User: A histidine on a target loop, with tyrosines and basic residues nearby, meets an 86-residue minibinder. The target is a DUF6998 domain-containing protein from Flavobacteriia.

Target: MREELEVLFGAIETLKDKYKQHNKKFTLDGKLVGDVGEVLVAESYGLTLYGDNNHTHDGFVTGCKDKQIQIKASFNKYFYFTKDLERKPKYFIAIQLRQDGSFEEIYNGTGELVFNKSCSHLPADRKHPYRLSVKKLRELNKSDENVDRICRIKLT

Starting binder: GRFFTLKEREELRKRLKLELFKEDGRWIVKFKFDGKTYYLDINESSDLLTSFLEALNSGSEDKLEDFLYDSVIDKIQVEVDEAEDN

Modelled complex:
Amino acid sequence: MREELEVLFGAIETLKDKYKQHNKKFTLDGKLVGDVGEVLVAESYGLTLYGDNNHTHDGFVTGCKDKQIQIKASFNKYFYFTKDLERKPKYFIAIQLRQDGSFEEIYNGTGELVFNKSCSHLPADRKHPYRLSVKKLRELNKSDENVDRICRIKLT
Amino acid sequence: GRFFTLKEREELRKRLKLELFKEDGRWIVKFKFDGKTYYLDINESSDLLTSFLEALNSGSEDKLEDFLYDSVIDKIQVEVDEAEDN
């Protein structure tokens, strides 16, 4: 992953320099960032990924389909969430990506804990996505309440 | 780091002046907070864009305003959270 991302970010930096008069960021986001994040998490936590877009979850623990997981990946200081009580994931892993293909685990735990701590302050009728900072998720990840987690199988 | 209360969010909404525009095929919200100018790129998330377009195409000014202010105030919350780490 590292070599491929280095080439990709090198090309982005060339675009920024060549076209700097247009003041554009050339931000890497969207489906590619999501796919990179899902692959990194699947390899590090031992997951089987779904290949389609019709699931609330992105995958499950290999050999334990009851442990369903939604994955969020970001190069930024925040993640988007939706307040959807009927589609709350069982488990949730949020990672902050680095350009070298490494990542930091920002949250690993139940969707229930995130929902109860992260969106209960919002109006009950709020349907559209909201932002949750890396800081708040990192604090929740370290909390004594975060006891039900997915085991990480790669330590590097 | 604490979440803004509903009252704090209402007070922010009263003071915020939002400028919505389209630039290079992307929907942008410009606003000022704490003496700085910010830009929210609605296109940065497909879920955010989908919700924006639903609000915009509903024809309801209230739904559109609720979406815009909620999204901006959420961005302000993140800016405050991340500044507190300094």
């Amino acid at each position: 992953m590292r070599e491929e991302l280095e080439v990709l970010f090198g090309a982005i930096e060339t675009l920024k320099d060549k076209y700097k008069q247009h003041n554009k960021k050339f931000t890497l986001d969207g489906k590619l960032v999501g796919d990179v994040g899902e692959v990194l998490v699947a390899e590090s936590y031992g997951l089987t990924l779904y290949g389609d877009n019709n699931h609330t979850h992105d995958g499950f623990v290999t050999g334990c389909k009851d442990k369903q997981i939604q994955i969020k990946a970001s190069f930024n200081k925040y993640f988007y969430f939706t307040k959807d009580l009927e589609r709350k994931p069982k488990y949730f892993i949020a990672i902050q990506l680095r350009q070298d293909g490494s990542f930091e685990e920002i949250y690993n735990g139940t969707g229930e804990l995130v929902f109860n701590k992260s969106c209960s302050h919002l109006p009950a009728d709020r349907k559209h996505p909201y932002r949750l900072s890396v800081k708040k998720l990192r604090e929740l990840n370290k909390s004594d309440e975060n006891v039900d987690r997915i085991c990480r199988i790669k330590l590097t | 780091g604490r979440f803004f209360t509903l009252k704090e969010r209402e007070e922010l909404r009263k003071r915020l002046k939002l400028e919505l525009f389209k630039e290079d095929g992307r929907w942008i919200v410009k606003f000022k907070f704490d003496g700085k100018t910010y830009y929210l790129d609605i296109n940065e998330s497909s879920d955010l864009l989908t919700s924006f377009l639903e609000a915009l195409n509903s024809g309801s000014e209230d739904k559109l305003e609720d979406f815009l202010y909620d999204s901006v105030i959420d961005k302000i919350q993140v800016e405050v959270d991340e500044a507190e780490d300094n």

How are the candidates judged?

Model: Each carries one binder mutation and is compared with the incumbent, the best design so far, which it replaces only if it does better. All structures and binding changes here are computed predictions, not measurements.

User: Arg9, in the binder's first helix, sits near the similarly charged target Arg126. Does Arg9Gln improve binding?

Model: No, predicted binding declines sharply, and no reliable pose emerges. Removing an apparent repulsion should help, so the contacts don't explain this.

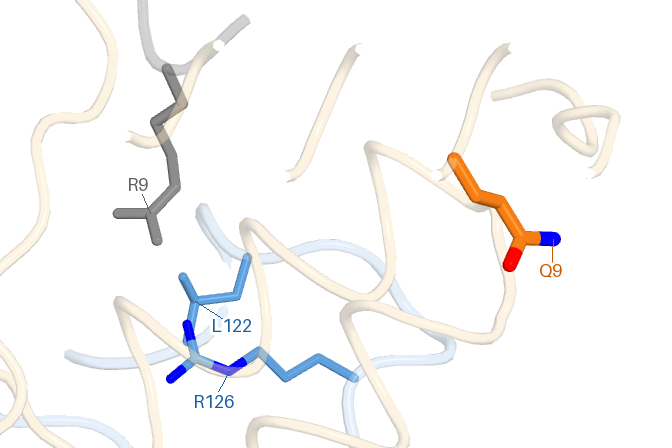
Arg9Gln is laid onto the earlier pose, with the old side chain gray, the new one orange, and target Leu122 and Arg126 blue. In every panel, a dashed line is a polar contact in that particular model; the text counts only contacts that most of the models share.

User: Binder loop residue Glu44 packs against and hydrogen-bonds to target Tyr78 and Tyr80, and forms a salt bridge with Arg131. Does Glu44Leu weaken or strengthen the grip?

Model: It weakens the modelled grip. Leucine finds no steady partner, though binder Leu6 gains contact with target His121 and Leu122. The lost polar bonds probably matter more.

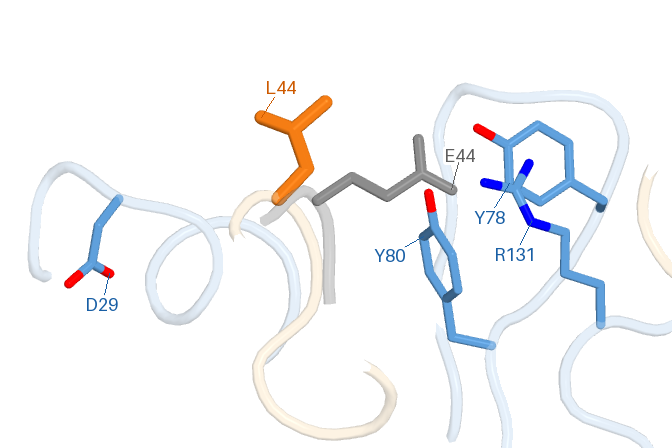
Glu44Leu is shown with target Tyr78, Tyr80 and Arg131.

User: Binder loop residue Phe3 nestles against target Ser118, His121, Leu132 and Lys136. What is the expected effect of Phe3Leu?

Model: It is expected to diminish binding. Leucine keeps only His121 and Lys136, apparently too small to span the patch.

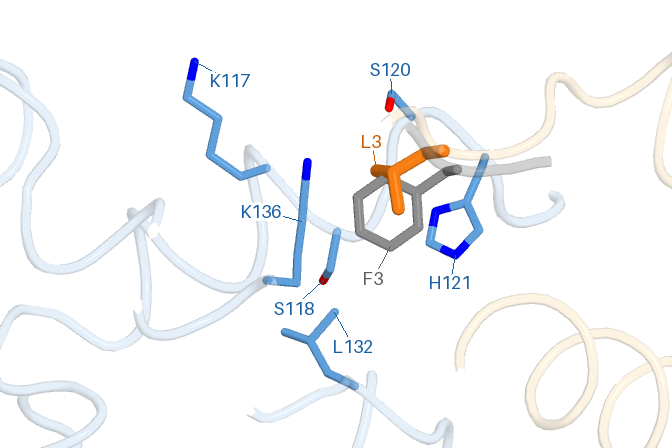
Phe3Leu is shown with target Ser118, His121, Leu132 and Lys136.

User: Asp70, in the binder's third helix, touches and hydrogen-bonds to that loop histidine, target His128. Is the binder worse after Asp70Leu?

Model: Yes, it is predicted to bind far worse, with no dependable placement. Leucine's side chain cannot hydrogen-bond, which may contribute.

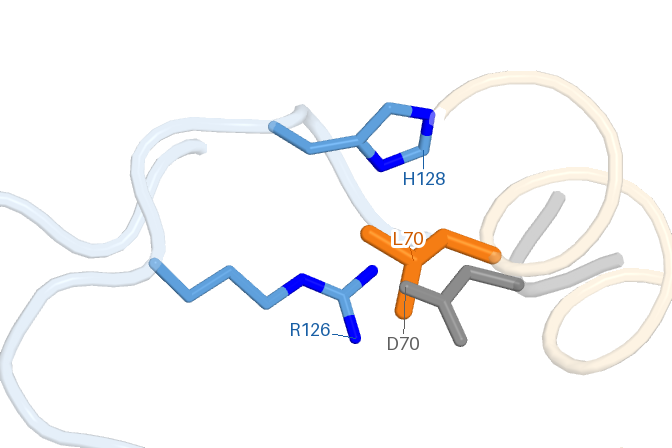
Asp70Leu appears beside target Arg126 and His128.

User: Glu82, in the same helix, rests against target Lys77 and hydrogen-bonds to the backbone of Lys135. Is Glu82Arg likely to strengthen binding?

Model: No, it is predicted to weaken it greatly, and the pose is uncertain. A positive charge presumably sits badly between these lysines.

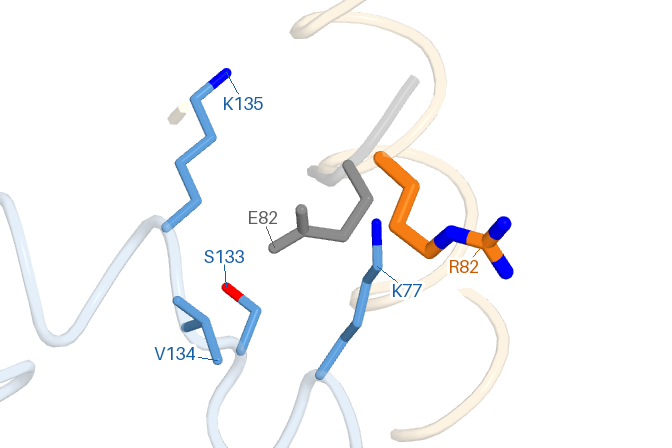
Glu82Arg appears beside target Lys77 and Lys135.

User: Arg9Glu reverses the binder's charge near target Arg126. Does binding improve over the incumbent?

Model: No, computed binding falls steeply, without a trustworthy pose. Both replacements fare badly, suggesting that Arg9 has a role its contacts don't reveal.

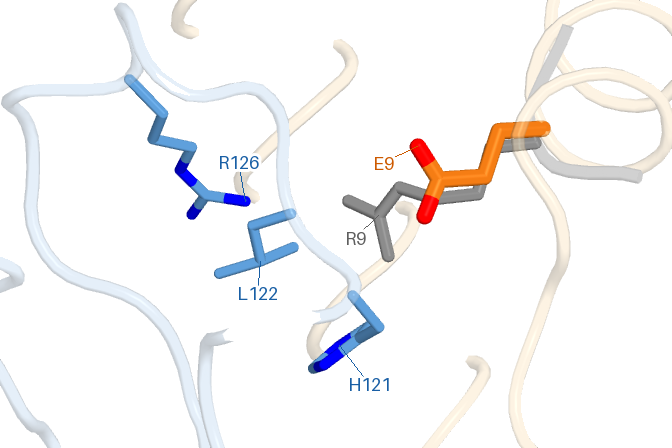
Arg9Glu is laid onto the earlier pose near target His121, Leu122 and Arg126.

User: Phe67, in the binder's third helix, leans on target His128. Does Phe67Ser loosen or tighten the grip?

Model: Neither: the predicted grip is essentially unchanged, so the incumbent stays. Serine only grazes His128, while binder Leu6 gains contact with target Leu122, perhaps compensating.

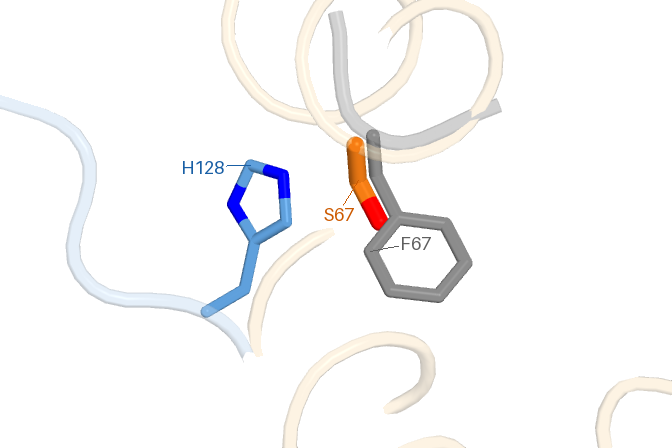
Phe67Ser is shown with target His128.

User: What effect is expected from Glu44Gln, where the binder's glutamate engages target Tyr78, Tyr80 and Arg131?

Model: Binding is expected to diminish, and the placement is unclear. Glutamine has a similar shape but, like leucine, no charge, which points to the carboxylate's importance.

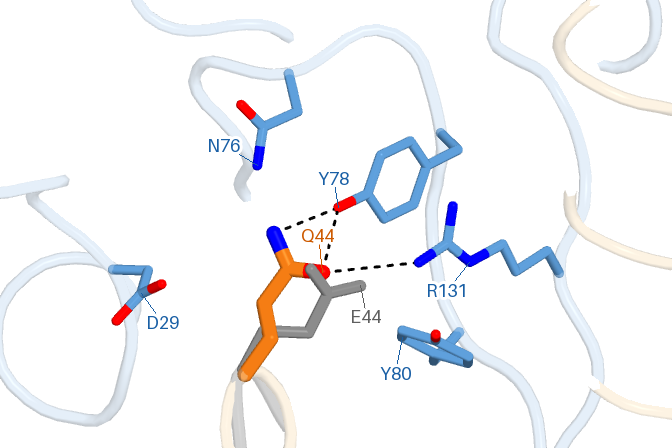
Glu44Gln appears among target Tyr78, Tyr80 and Arg131.

User: Asp41, in the binder's third strand, has no consistent target contact. Does Asp41Asn make a worse binder?

Model: Yes, far worse in the prediction, with no settled pose. Direct contacts offer no explanation, though losing negative charge near a basic surface might matter.

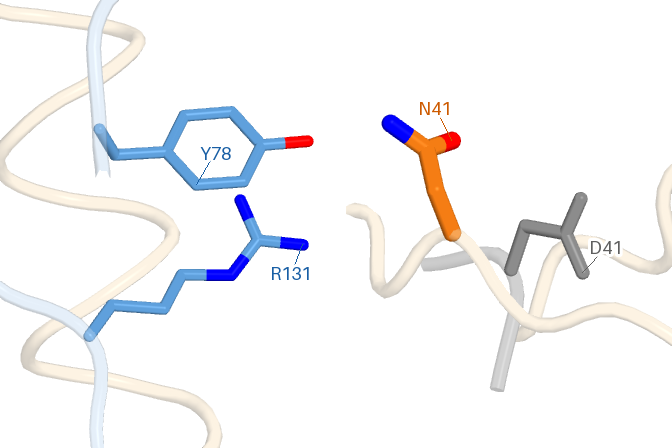
Asp41Asn is laid onto the earlier pose near target Tyr78 and Arg131.

User: Ser71, in the binder's third helix, just brushes target His128. Is Ser71Gln likely to strengthen binding?

Model: Yes, stronger binding is predicted, and this candidate becomes the incumbent. Gln71 hydrogen-bonds to target His128 and the backbone of Pro129. Its longer side chain seems to bridge a gap that serine cannot.

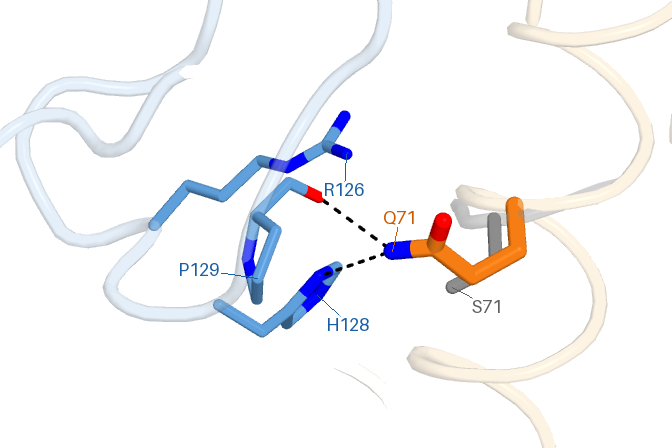
Ser71Gln is shown with target Arg126, His128 and Pro129.

User: Binder loop residue Ser45 lies against target Tyr80. Does adding Ser45Phe improve on the new incumbent?

Model: No, predicted binding declines greatly, and no convincing pose appears. There may be too little room for a ring.

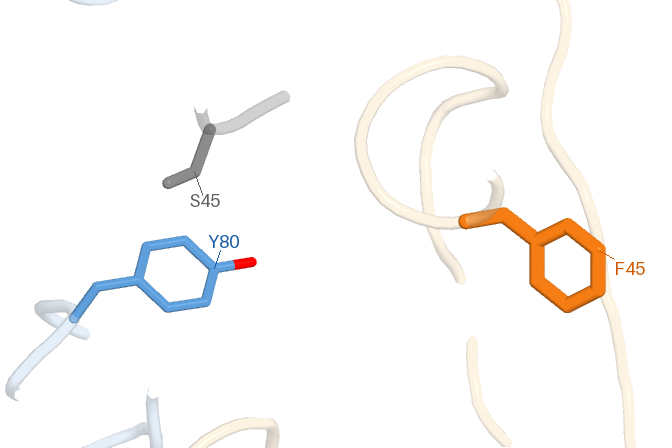
Ser45Phe is laid onto the earlier pose beside target Tyr80.

User: Binder Asp70 now touches target Arg126 while still bonding to His128. Does Asp70Asn weaken or strengthen the grip?

Model: It weakens the computed grip severely, leaving the pose unresolved. Asparagine can hydrogen-bond yet fares badly, as leucine does, so the negative charge probably counts.

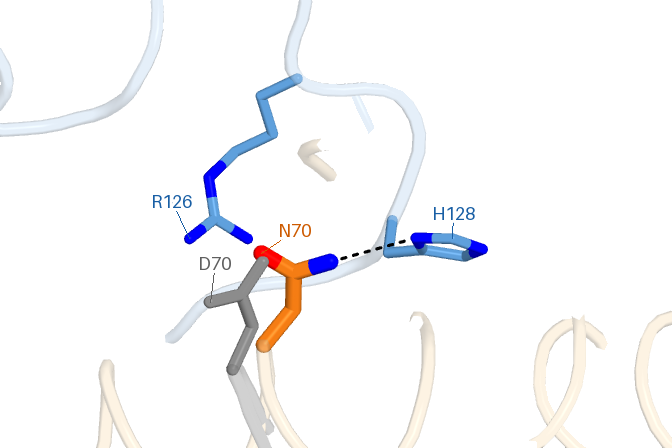
Asp70Asn appears beside target Arg126 and His128.

User: What is expected from Phe3Gln, which replaces the binder's ring against target Ser118, His121, Leu132 and Lys136?

Model: A large loss of binding is expected, with no reliable placement. Together with the leucine result, this suggests that the patch prefers a large hydrophobic side chain.

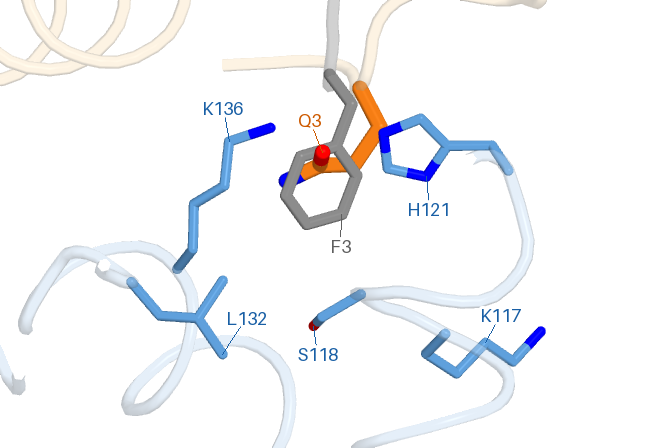
Phe3Gln appears among target Ser118, His121, Leu132 and Lys136.

User: Asp74, in the binder's third helix, forms a salt bridge with target Arg126 and touches Tyr130 and Arg131. Is Asp74Tyr worse than the incumbent?

Model: Yes, its modelled binding is worse. Tyrosine adds contact with target Leu122 but gives up the salt bridge, and binder Gln71 loses its bond to target His128. Binder Asp66 now pairs with target Arg126, while binder Arg13 brings a like charge close. The added contacts apparently don't repay the losses.

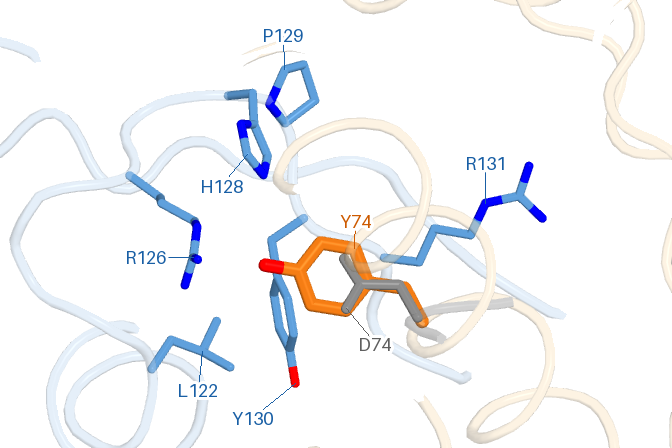
Asp74Tyr is shown with target Leu122, Arg126, Tyr130 and Arg131.

User: Asp47, in the binder's second helix, scarcely reaches target Pro129. Is Asp47Phe likely to strengthen binding?

Model: No, weaker binding is predicted. The ring settles against target Thr82 and Pro129, but binder Ser51 loses its packing with target His128, as does binder Asp74 with target Tyr130. The bulk may shift the neighbouring interface.

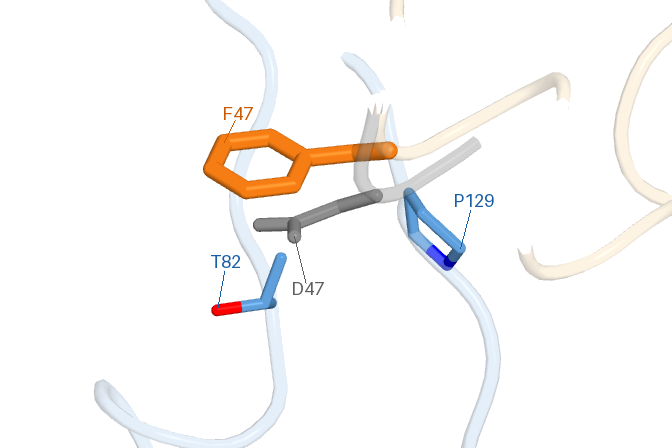
Asp47Phe appears beside target Thr82 and Pro129.

User: Binder Glu82 still meets target Lys77 and the Lys135 backbone. Does Glu82Arg improve binding with Gln71 present?

Model: No, predicted binding again drops sharply. Arginine touches Lys77, putting like charges together, and the backbone hydrogen bond disappears. Both probably hurt.

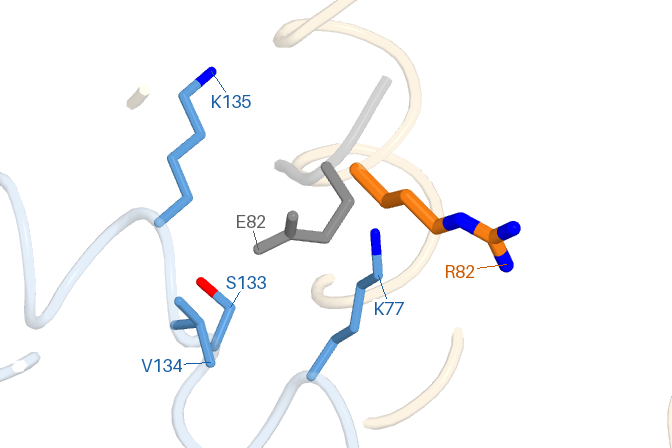
Glu82Arg is shown with target Lys77, Ser133, Val134 and Lys135.

User: Does Phe67Asn, replacing the binder's ring against target His128, weaken or strengthen the grip?

Model: It weakens the predicted grip greatly. Asparagine hardly meets His128, binder Ser51 loses its packing there, and binder Gln71 loses both hydrogen bonds, although binder Leu48 gains contact with target Pro129. Since serine is tolerated in the starting design, the ring may matter mainly as support for Gln71, or asparagine itself may be disruptive.

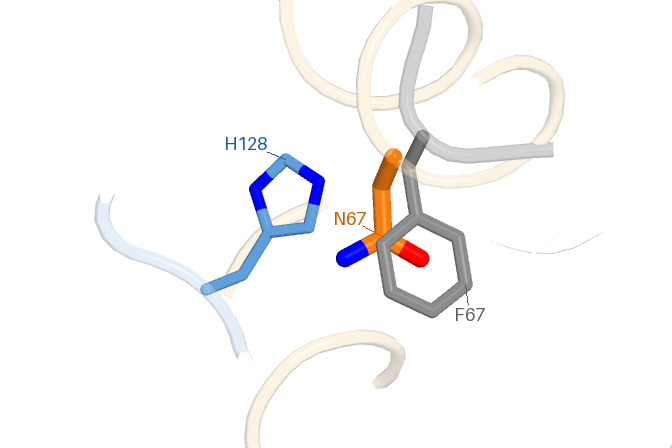
Phe67Asn appears beside target His128.

User: Lys75, in the binder's third helix, presses against target Arg131, another positive residue. What is the expected effect of Lys75Ala?

Model: It is expected to enhance binding, and the mutation is kept. Alanine makes only faint contact with Arg131, which now packs against binder Leu40. Trimming the lysine probably relieves repulsion and makes room.

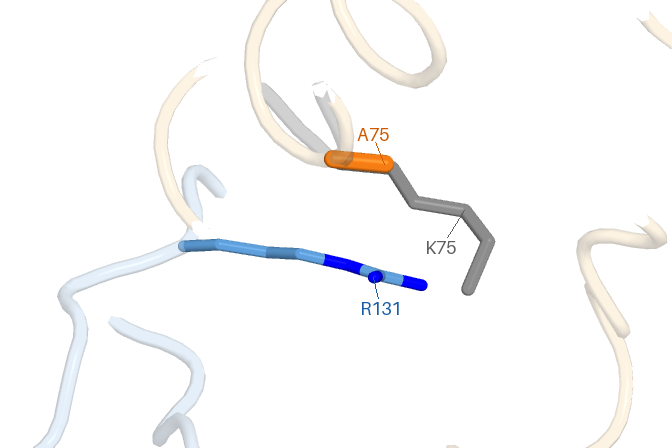
Lys75Ala is shown with target Arg131.

User: Which design is best overall?

Model: The one carrying Ser71Gln/Lys75Ala. It is predicted to bind far better than the start, with a confidently modelled interface.

Final binder: GRFFTLKEREELRKRLKLELFKEDGRWIVKFKFDGKTYYLDINESSDLLTSFLEALNSGSEDKLEDFLYDQVIDAIQVEVDEAEDN

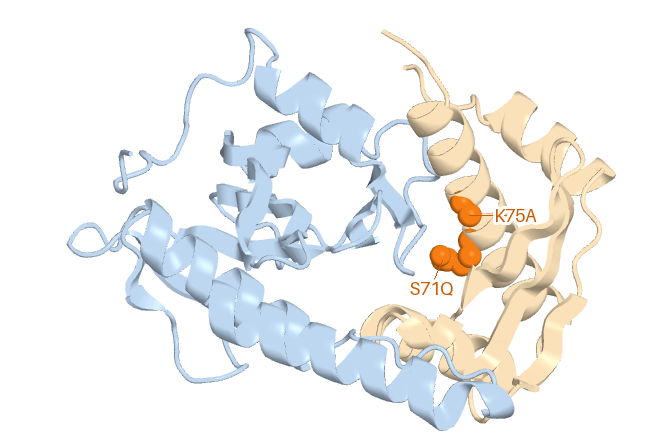
The final complex shows the target in pale blue and the binder in pale orange, with the Ser71Gln/Lys75Ala side chains as orange spheres.

User: What does this target want from a binder?

Model: The predictions favor acidic side chains facing its basic surface: binder Glu44 at target Tyr78, Tyr80 and Arg131, binder Asp70 and Asp74 around target His128 and Arg126, and binder Glu82 at target Lys77 and Lys135. They also favor an aromatic ring at binder position 3, small residues at 45 and 75, and a glutamine at 71 to reach the histidine loop, with Phe67 kept beside it.

They disfavor neutralizing those acids, placing positive charge at binder positions 75 or 82, and adding rings at 45, 47 or 74, even where new packing results. Binder Arg9 and Asp41 are also best retained, although their contacts don't show why.